# Reshaping a minibinder for a HEAT repeat-containing protein

The binder covers a helical surface of its target, a HEAT repeat-containing protein from an unclassified Sphingomonas, where nonpolar side chains lie among charged and polar ones. All structures and binding outcomes here are computed predictions, not laboratory measurements.

Target sequence, possibly a single domain: MMDRDLARIVIGSAFRASRELTELVPLLKEHDDQSEDLRLGLASAIAEIGQAVLNPLFEAFPDMEAETDNLIERYGRAI

Starting binder, 78 residues: NKYLEEVKKIVKNDDVEYSLKKILRILVLIRADYSEKEAVKIFKAIVEILKENGKDELLEKLENDPIGRRFVKLVESQ

Folding the sequences together gives this model.
């Protein structure tokens, strides 16, 4: 079983990576109509972080999911 | 709406995991392309398409995924 402190580190890194990629999606649309394949690729990567990394960790640590949801609701970001 | 037309095509596929990945990608794009209010409206329409097509397992997985759950909470906050 993964240690809780390690799970927090992985969750935090996953959110930072997801946020960085997400900021690129509207930027590419705004500046390059020929970037649609790249936008789709970014969206796929962002979804995969959720499915492959966040989902299993939140299944293992549901309290961390609730904590993350509360932070986003209150501050607009998980970290 | 081009995303809703895409979802209507996706639901013809019986592979739940394939369809889930495609719809999650669409949710990312909707959140990026539309205001929060419009994104919620589109999400609600997606949910109705899934219900109308008997995609209960797909809908459950969508609403429990980190991306989909965010939309559920946005709907609840309206």
């Amino acid at each position: 079983m993964m240690d809780r402190d390690l799970a927090r580190i992985v969750i935090g890194s996953a959110f930072r990576a997801s946020r960085e990629l997400t900021e690129l999606v509207p930027l590419l649309k705004e500046h390059d109509d020929q970037s649609e394949d790249l936008r789709l690729g970014l969206a796929s990567a962002i979804a995969e972080i959720g499915q492959a990394v966040l989902n299993p960790l939140f299944e293992a640590f549901p309290d961390m999911e609730a904590e993350t949801d509360n932070l986003i609701e209150r501050y607009g970001r998980a970290i | 709406n081009k995303y809703l037309e895409e979802v209507k095509k996706i639901v013809k596929n019986d592979d739940v995991e394939y369809s889930l990945k495609k719809i999650l990608r669409i949710l990312v794009l909707i959140r990026a392309d539309y205001s929060e209010k419009e994104a919620v409206k589109i999400f609600k329409a997606i949910v109705e398409i899934l219900k109308e097509n008997g995609k209960d397992e797909l809908l459950e997985k969508l609403e429990n995924d980190p991306i989909g759950r965010r939309f559920v909470k946005l709907v609840e906050s309206q």

Binder helices 2 and 5 face the target. Every swap is made in the binder, and each mutant is compared with the parent sequence, meaning the best design so far.

## 1. p.Ala32Met/p.Arg70Gln

Binder Ala32 rests on target Val25, and binder Arg70 on target Ile72. What happens with methionine and glutamine in their places?

Predicted affinity falls sharply, and the parent sequence stays. The mutant cannot be placed reliably on the target, so contacts offer no explanation and neither swap can be singled out.

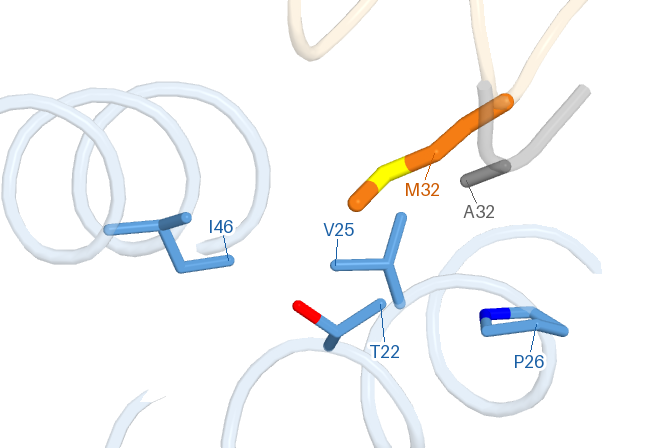
The p.Ala32Met swap, with the old side chain gray, the new one orange, and target Thr22, Val25, Pro26 and Ile46 blue. Only one of the repeated predictions is pictured each time, with dashes for its possible hydrogen bonds; the discussion ignores those that don't recur across predictions.

## 2. p.Ala32Ile

What if isoleucine alone replaces that alanine beside target Val25?

Predicted affinity is about the same, and the swap is dropped. Isoleucine reaches target Thr22 and Pro26 as well, but binder Asp33 stops leaning on target Lys29, perhaps offsetting the added contact.

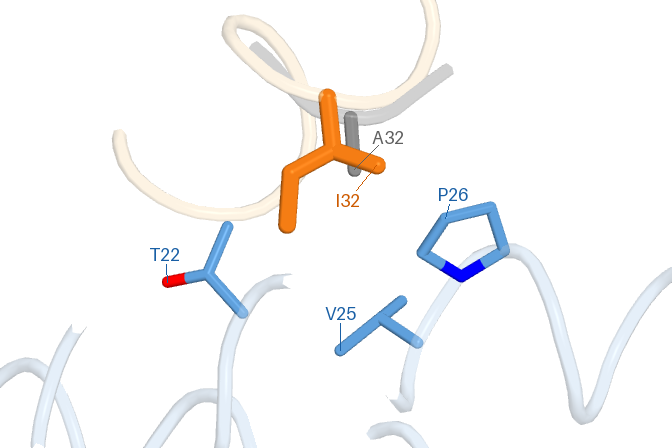
The p.Ala32Ile swap beside target Thr22, Val25 and Pro26.

## 3. p.Glu60Ser

Binder Glu60, in helix 4, has no lasting target contact. Does serine make a difference?

Predicted affinity hardly moves, so glutamate stays. Serine also finds no partner, probably because the position lies outside the interface.

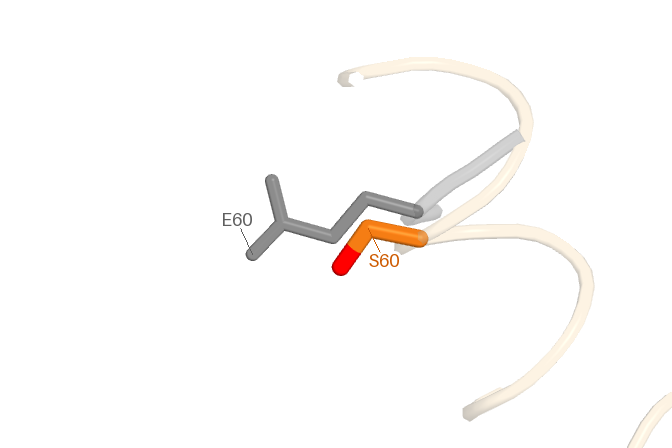
The p.Glu60Ser swap, with no target residue nearby.

## 4. p.Lys21Glu/p.Ala32Val

In binder helix 2, Lys21 grazes target Glu48 and Gln51, while binder Ala32 meets target Val25. How do glutamate and valine fare?

The pair is predicted to weaken binding greatly and is discarded. No dependable bound structure emerges. Since position 32 tolerates the larger isoleucine, repulsion between binder Glu21 and target Glu48 is a plausible cause, though untested alone.

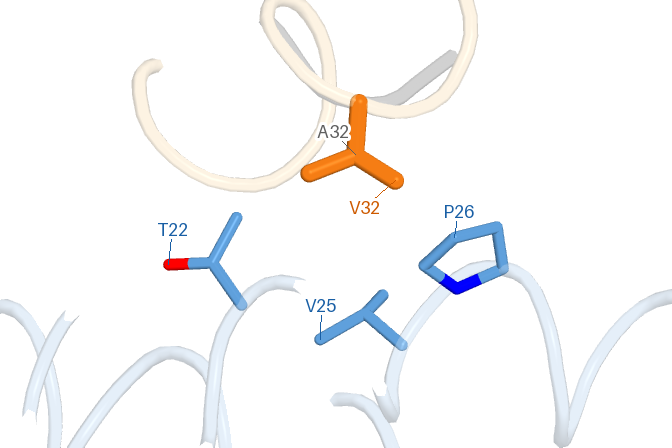
The p.Ala32Val swap beside target Thr22, Val25 and Pro26.

## 5. p.Leu29Met

Binder Leu29, in helix 2, sits against target Ala43. What does a flexible methionine do?

Predicted affinity holds roughly steady, and leucine remains. Methionine also reaches target Arg39 and Leu40, and binder Lys2 forms a salt bridge with target Glu36. More contact need not mean higher predicted affinity.

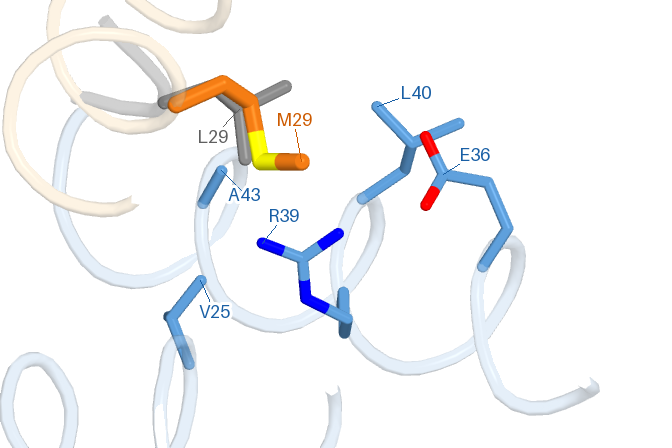
The p.Leu29Met swap among target Val25, Glu36, Arg39, Leu40 and Ala43.

## 6. p.Asp65His/p.Arg69Val

Binder loop residue Asp65 brushes target Gly50, Gln51 and Asn55, while binder Arg69, in helix 5, forms salt bridges with target Glu65 and Asp69. What follows from histidine and valine?

Predicted affinity decreases, so neither is kept. Histidine hydrogen-bonds to the backbone of target Ala47 and Gln51, but valine only skims target Asp69. Losing the salt bridges may outweigh the new bonds.

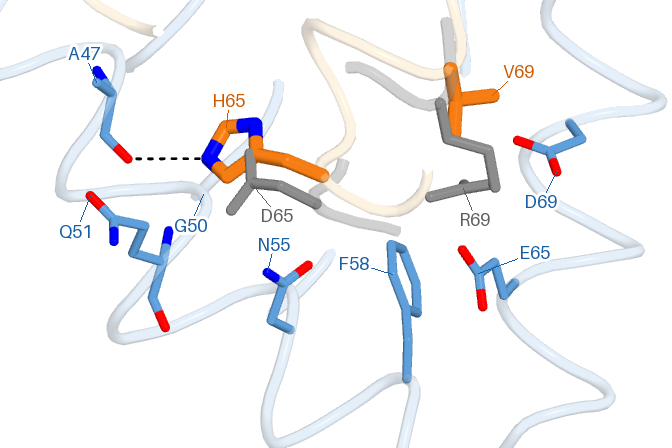
The p.Asp65His/p.Arg69Val swaps near target Ala47, Gln51, Asn55, Glu65 and Asp69.

## 7. p.Asn13Ser/p.Pro66Tyr

Binder loop residue Asn13 has no stable target partner, whereas binder Pro66, in helix 5, lies against target Gly50, Leu54, Asn55 and Phe58. How do serine and tyrosine compare?

Predicted affinity rises greatly, and this mutant becomes the parent sequence. Tyrosine contacts target Phe15, Leu54, Phe58 and Glu65, with a backbone hydrogen bond to target Asn55. Elsewhere, binder Lys21 gains a hydrogen bond to target Gln51, while binder Arg69 loses its bridge to target Asp69. Serine stays unengaged, so an aromatic ring filling a largely nonpolar patch is the likelier explanation, although neither swap is tested alone.

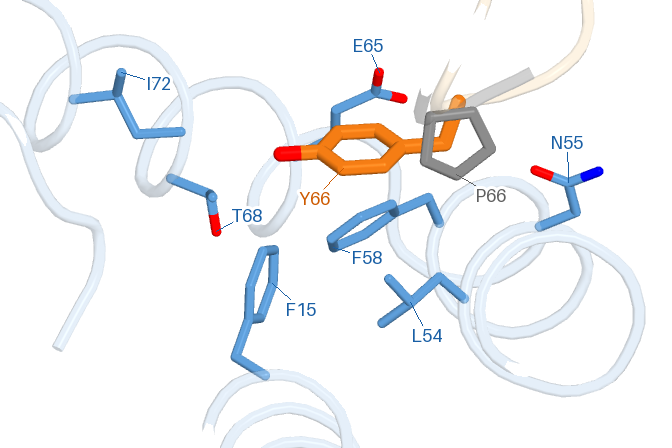
The p.Pro66Tyr swap among target Phe15, Leu54, Asn55, Phe58 and Glu65.

## 8. p.Glu60Ser

Binder Glu60 still sits clear of the target. Does serine matter in the new parent sequence?

Predicted affinity is again essentially unchanged, and the swap is left behind. Serine likewise makes no lasting contact.

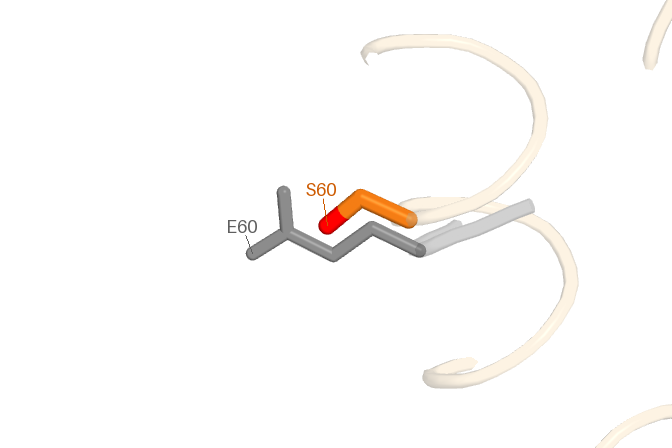
The p.Glu60Ser swap, with no target residue close enough to draw.

## 9. p.Asp33Glu

Binder Asp33, in helix 2, forms salt bridges with target Lys29 and Arg39. What does a longer acid do?

Predicted affinity stays about level, and aspartate is retained. Glutamate preserves both bridges and lies along target Lys29, suggesting that either length serves.

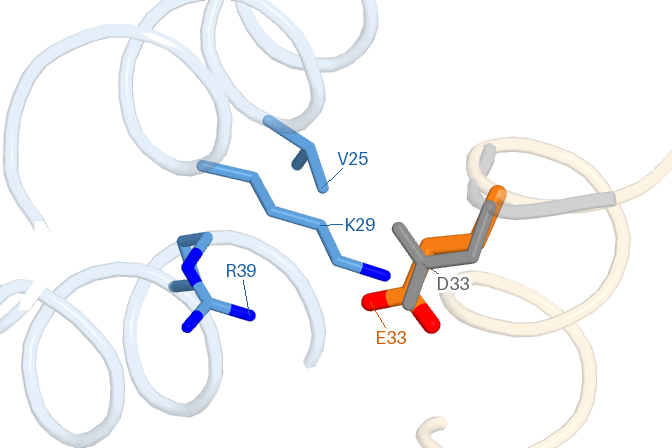
The p.Asp33Glu swap beside target Val25, Lys29 and Arg39.

## 10. p.Asp33Lys

And if that acid facing target Lys29 and Arg39 becomes lysine?

Predicted affinity is lower, so aspartate stays. Both bridges vanish, and binder Ala32 loses touch with target Val25. Together with the glutamate result, this suggests that the basic patch favors a negative partner.

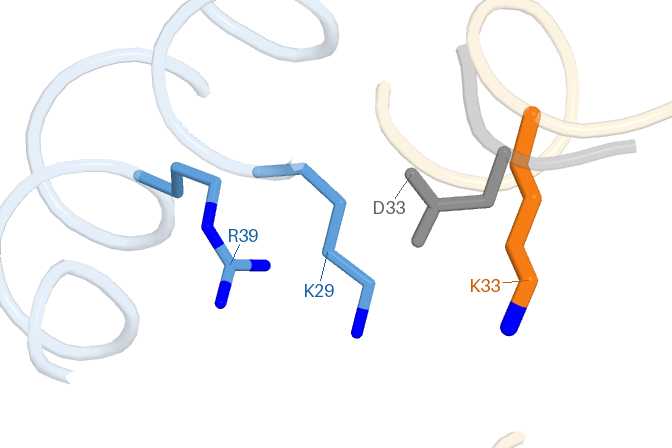
The p.Asp33Lys swap beside target Lys29 and Arg39.

## 11. p.Leu24Tyr

Binder Leu24, in helix 2, now only grazes target Ala47 and Gln51. How does a bulkier tyrosine fare?

It is predicted to weaken binding and is dropped. The ring settles against target Gln51, but binder Lys21 loses its bonds to target Glu48 and Gln51, and binder Tyr66 leaves target Phe15. These losses may outweigh the contacts gained.

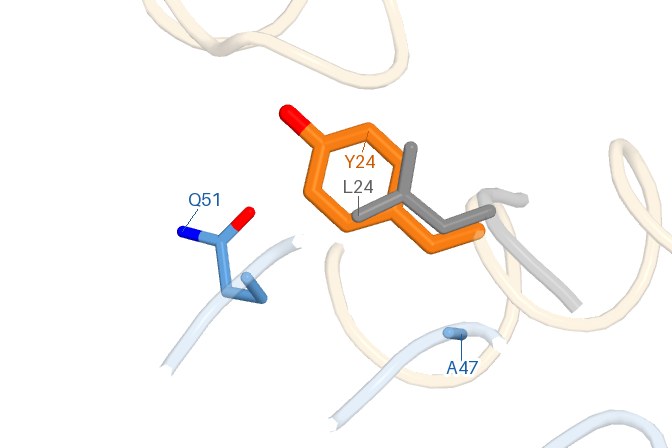
The p.Leu24Tyr swap beside target Ala47 and Gln51.

## 12. p.Leu24Asn

What about small, polar asparagine for the same leucine near target Ala47 and Gln51?

Predicted affinity falls, and leucine stays. Asparagine touches both only lightly. Again binder Lys21 loses its hydrogen bond and binder Tyr66 leaves target Phe15. Since both replacements disturb these contacts, leucine may help seat the binder.

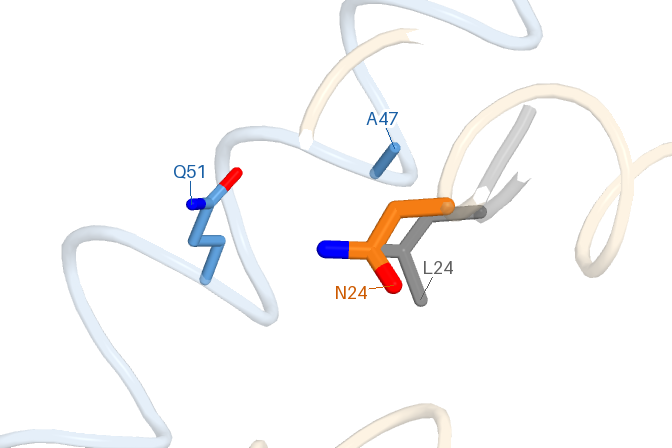
The p.Leu24Asn swap beside target Ala47 and Gln51.

## 13. p.Ala32Ile

Binder Ala32 still rests on target Val25. What does isoleucine do in the current parent sequence?

Predicted affinity increases, making this the new parent sequence. The branched side chain spans target Thr22, Val25 and Pro26, probably burying more nonpolar surface. Mutant 2 makes the same contacts without benefit but gives up another, whereas nothing is lost here. That may partly explain the difference.

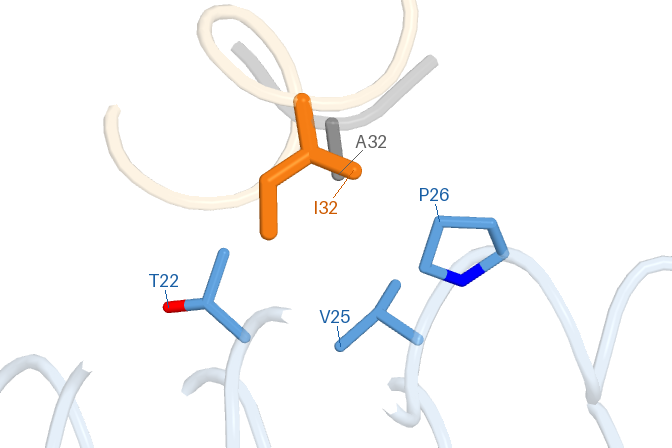
The p.Ala32Ile swap with target Thr22, Val25 and Pro26.

## 14. p.Glu36Asp/p.Val40Ala

Binder Glu36 and Val40, in helix 3, have no persistent target partners. Does shortening both matter?

Predicted affinity barely shifts, and the parent sequence stands. Neither replacement engages the target, which likely explains the indifference.

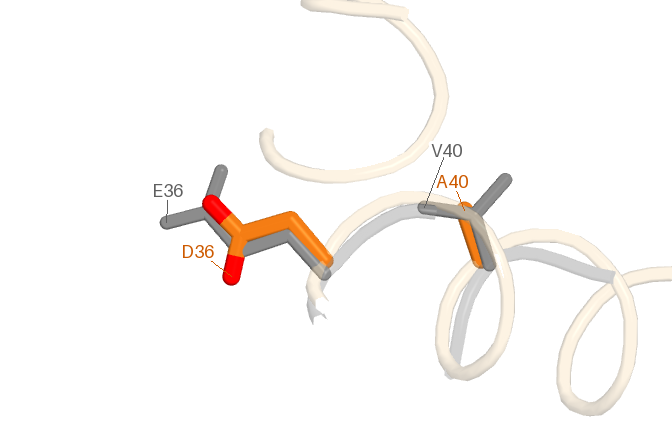
The p.Glu36Asp/p.Val40Ala swaps, with no target residue nearby.

## 15. p.Glu48Gln/p.Val75Ala

Binder Glu48 in helix 3 and Val75 in helix 5 also lack lasting target contacts. What do glutamine and alanine bring?

They leave predicted affinity much as it is and are not carried forward. Both appear to lie outside the binding face.

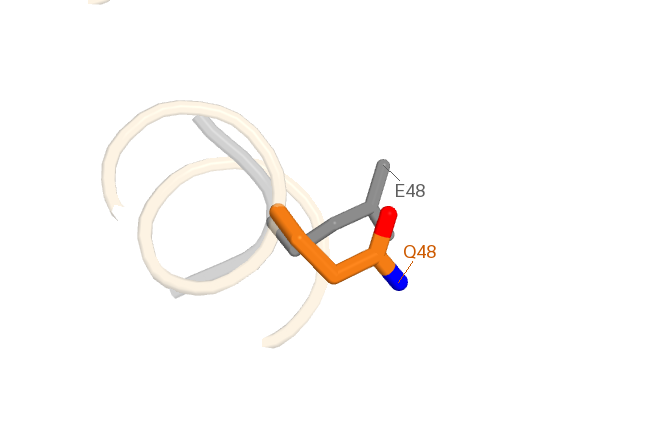
The p.Glu48Gln swap, with no target residue in range.

## 16. p.Arg25Lys/p.Lys73Tyr

Binder Arg25, in helix 2, lies across target Leu40, Ala43 and Ser44, and binder Lys73, in helix 5, meets target Asp69. What happens with lysine and tyrosine, respectively?

Predicted affinity decreases, and both are dropped. The new lysine misses target Leu40, and tyrosine scarcely reaches target Asp69. Reduced coverage, lost positive charge beside an acid, or both may be responsible.

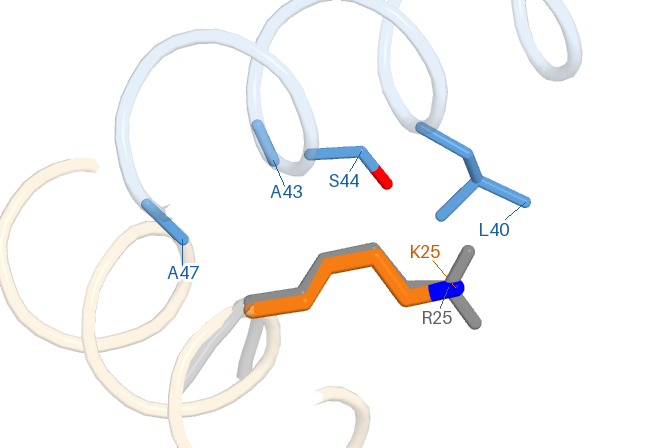
The p.Arg25Lys swap beside target Leu40, Ala43, Ser44 and Ala47.

## 17. p.Leu29Val/p.Arg70His

Binder Leu29 covers target Ala43, while binder Arg70 forms a salt bridge with target Asp69 and rests on target Ile72. How do valine and histidine perform?

Predicted affinity is far lower, so the parent sequence remains. Valine only brushes target Leu40 and Ala43, and histidine holds no contact. Both may be too short, and histidine is mostly uncharged, but their separate effects are unknown.

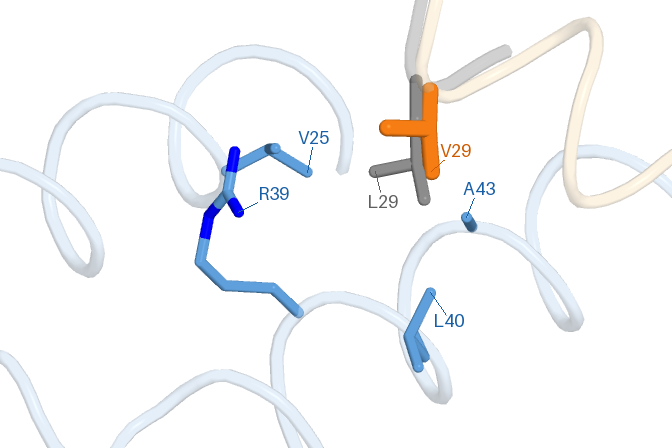
The p.Leu29Val swap beside target Val25, Arg39, Leu40 and Ala43.

## What this target wants from a binder

The best design is mutant 13, carrying p.Asn13Ser/p.Ala32Ile/p.Pro66Tyr. Its interface is modelled with confidence, and its predicted affinity is far higher than the starting binder's.

Final sequence: NKYLEEVKKIVKSDDVEYSLKKILRILVLIRIDYSEKEAVKIFKAIVEILKENGKDELLEKLENDYIGRRFVKLVESQ

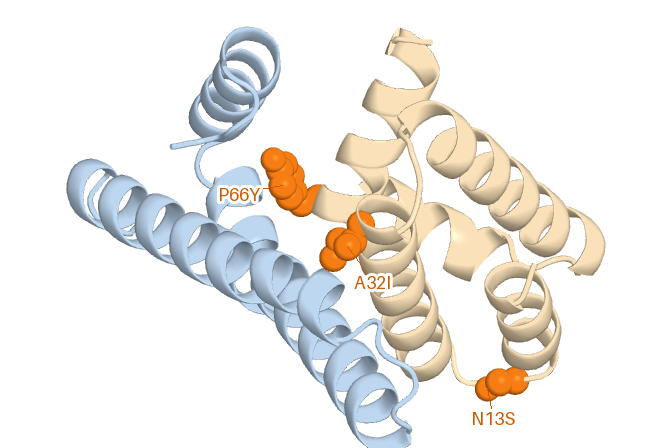
The final complex, with the target pale blue, the binder pale orange, and side chains that differ from the start as orange spheres.

The predictions favor nonpolar coverage from both contacting helices: an aromatic ring at binder position 66 against target Phe15, Leu54 and Phe58, and, in that background, isoleucine at 32 over target Val25. Binder Val28 and Leu29 cover target Ala43, with methionine tolerated at 29. At binder position 24, leucine is preferred to tyrosine or asparagine.

They also favor complementary charges, most clearly an acid at binder position 33 facing target Arg39. Double swaps suggest keeping binder Lys21 near target Glu48, binder Arg25 across target Leu40, and binder Arg69, Arg70 and Lys73 by target Glu65 and Asp69. Swaps confined to positions outside the interface offer little, and the predictions argue against reversing these charges or shortening side chains that reach the target.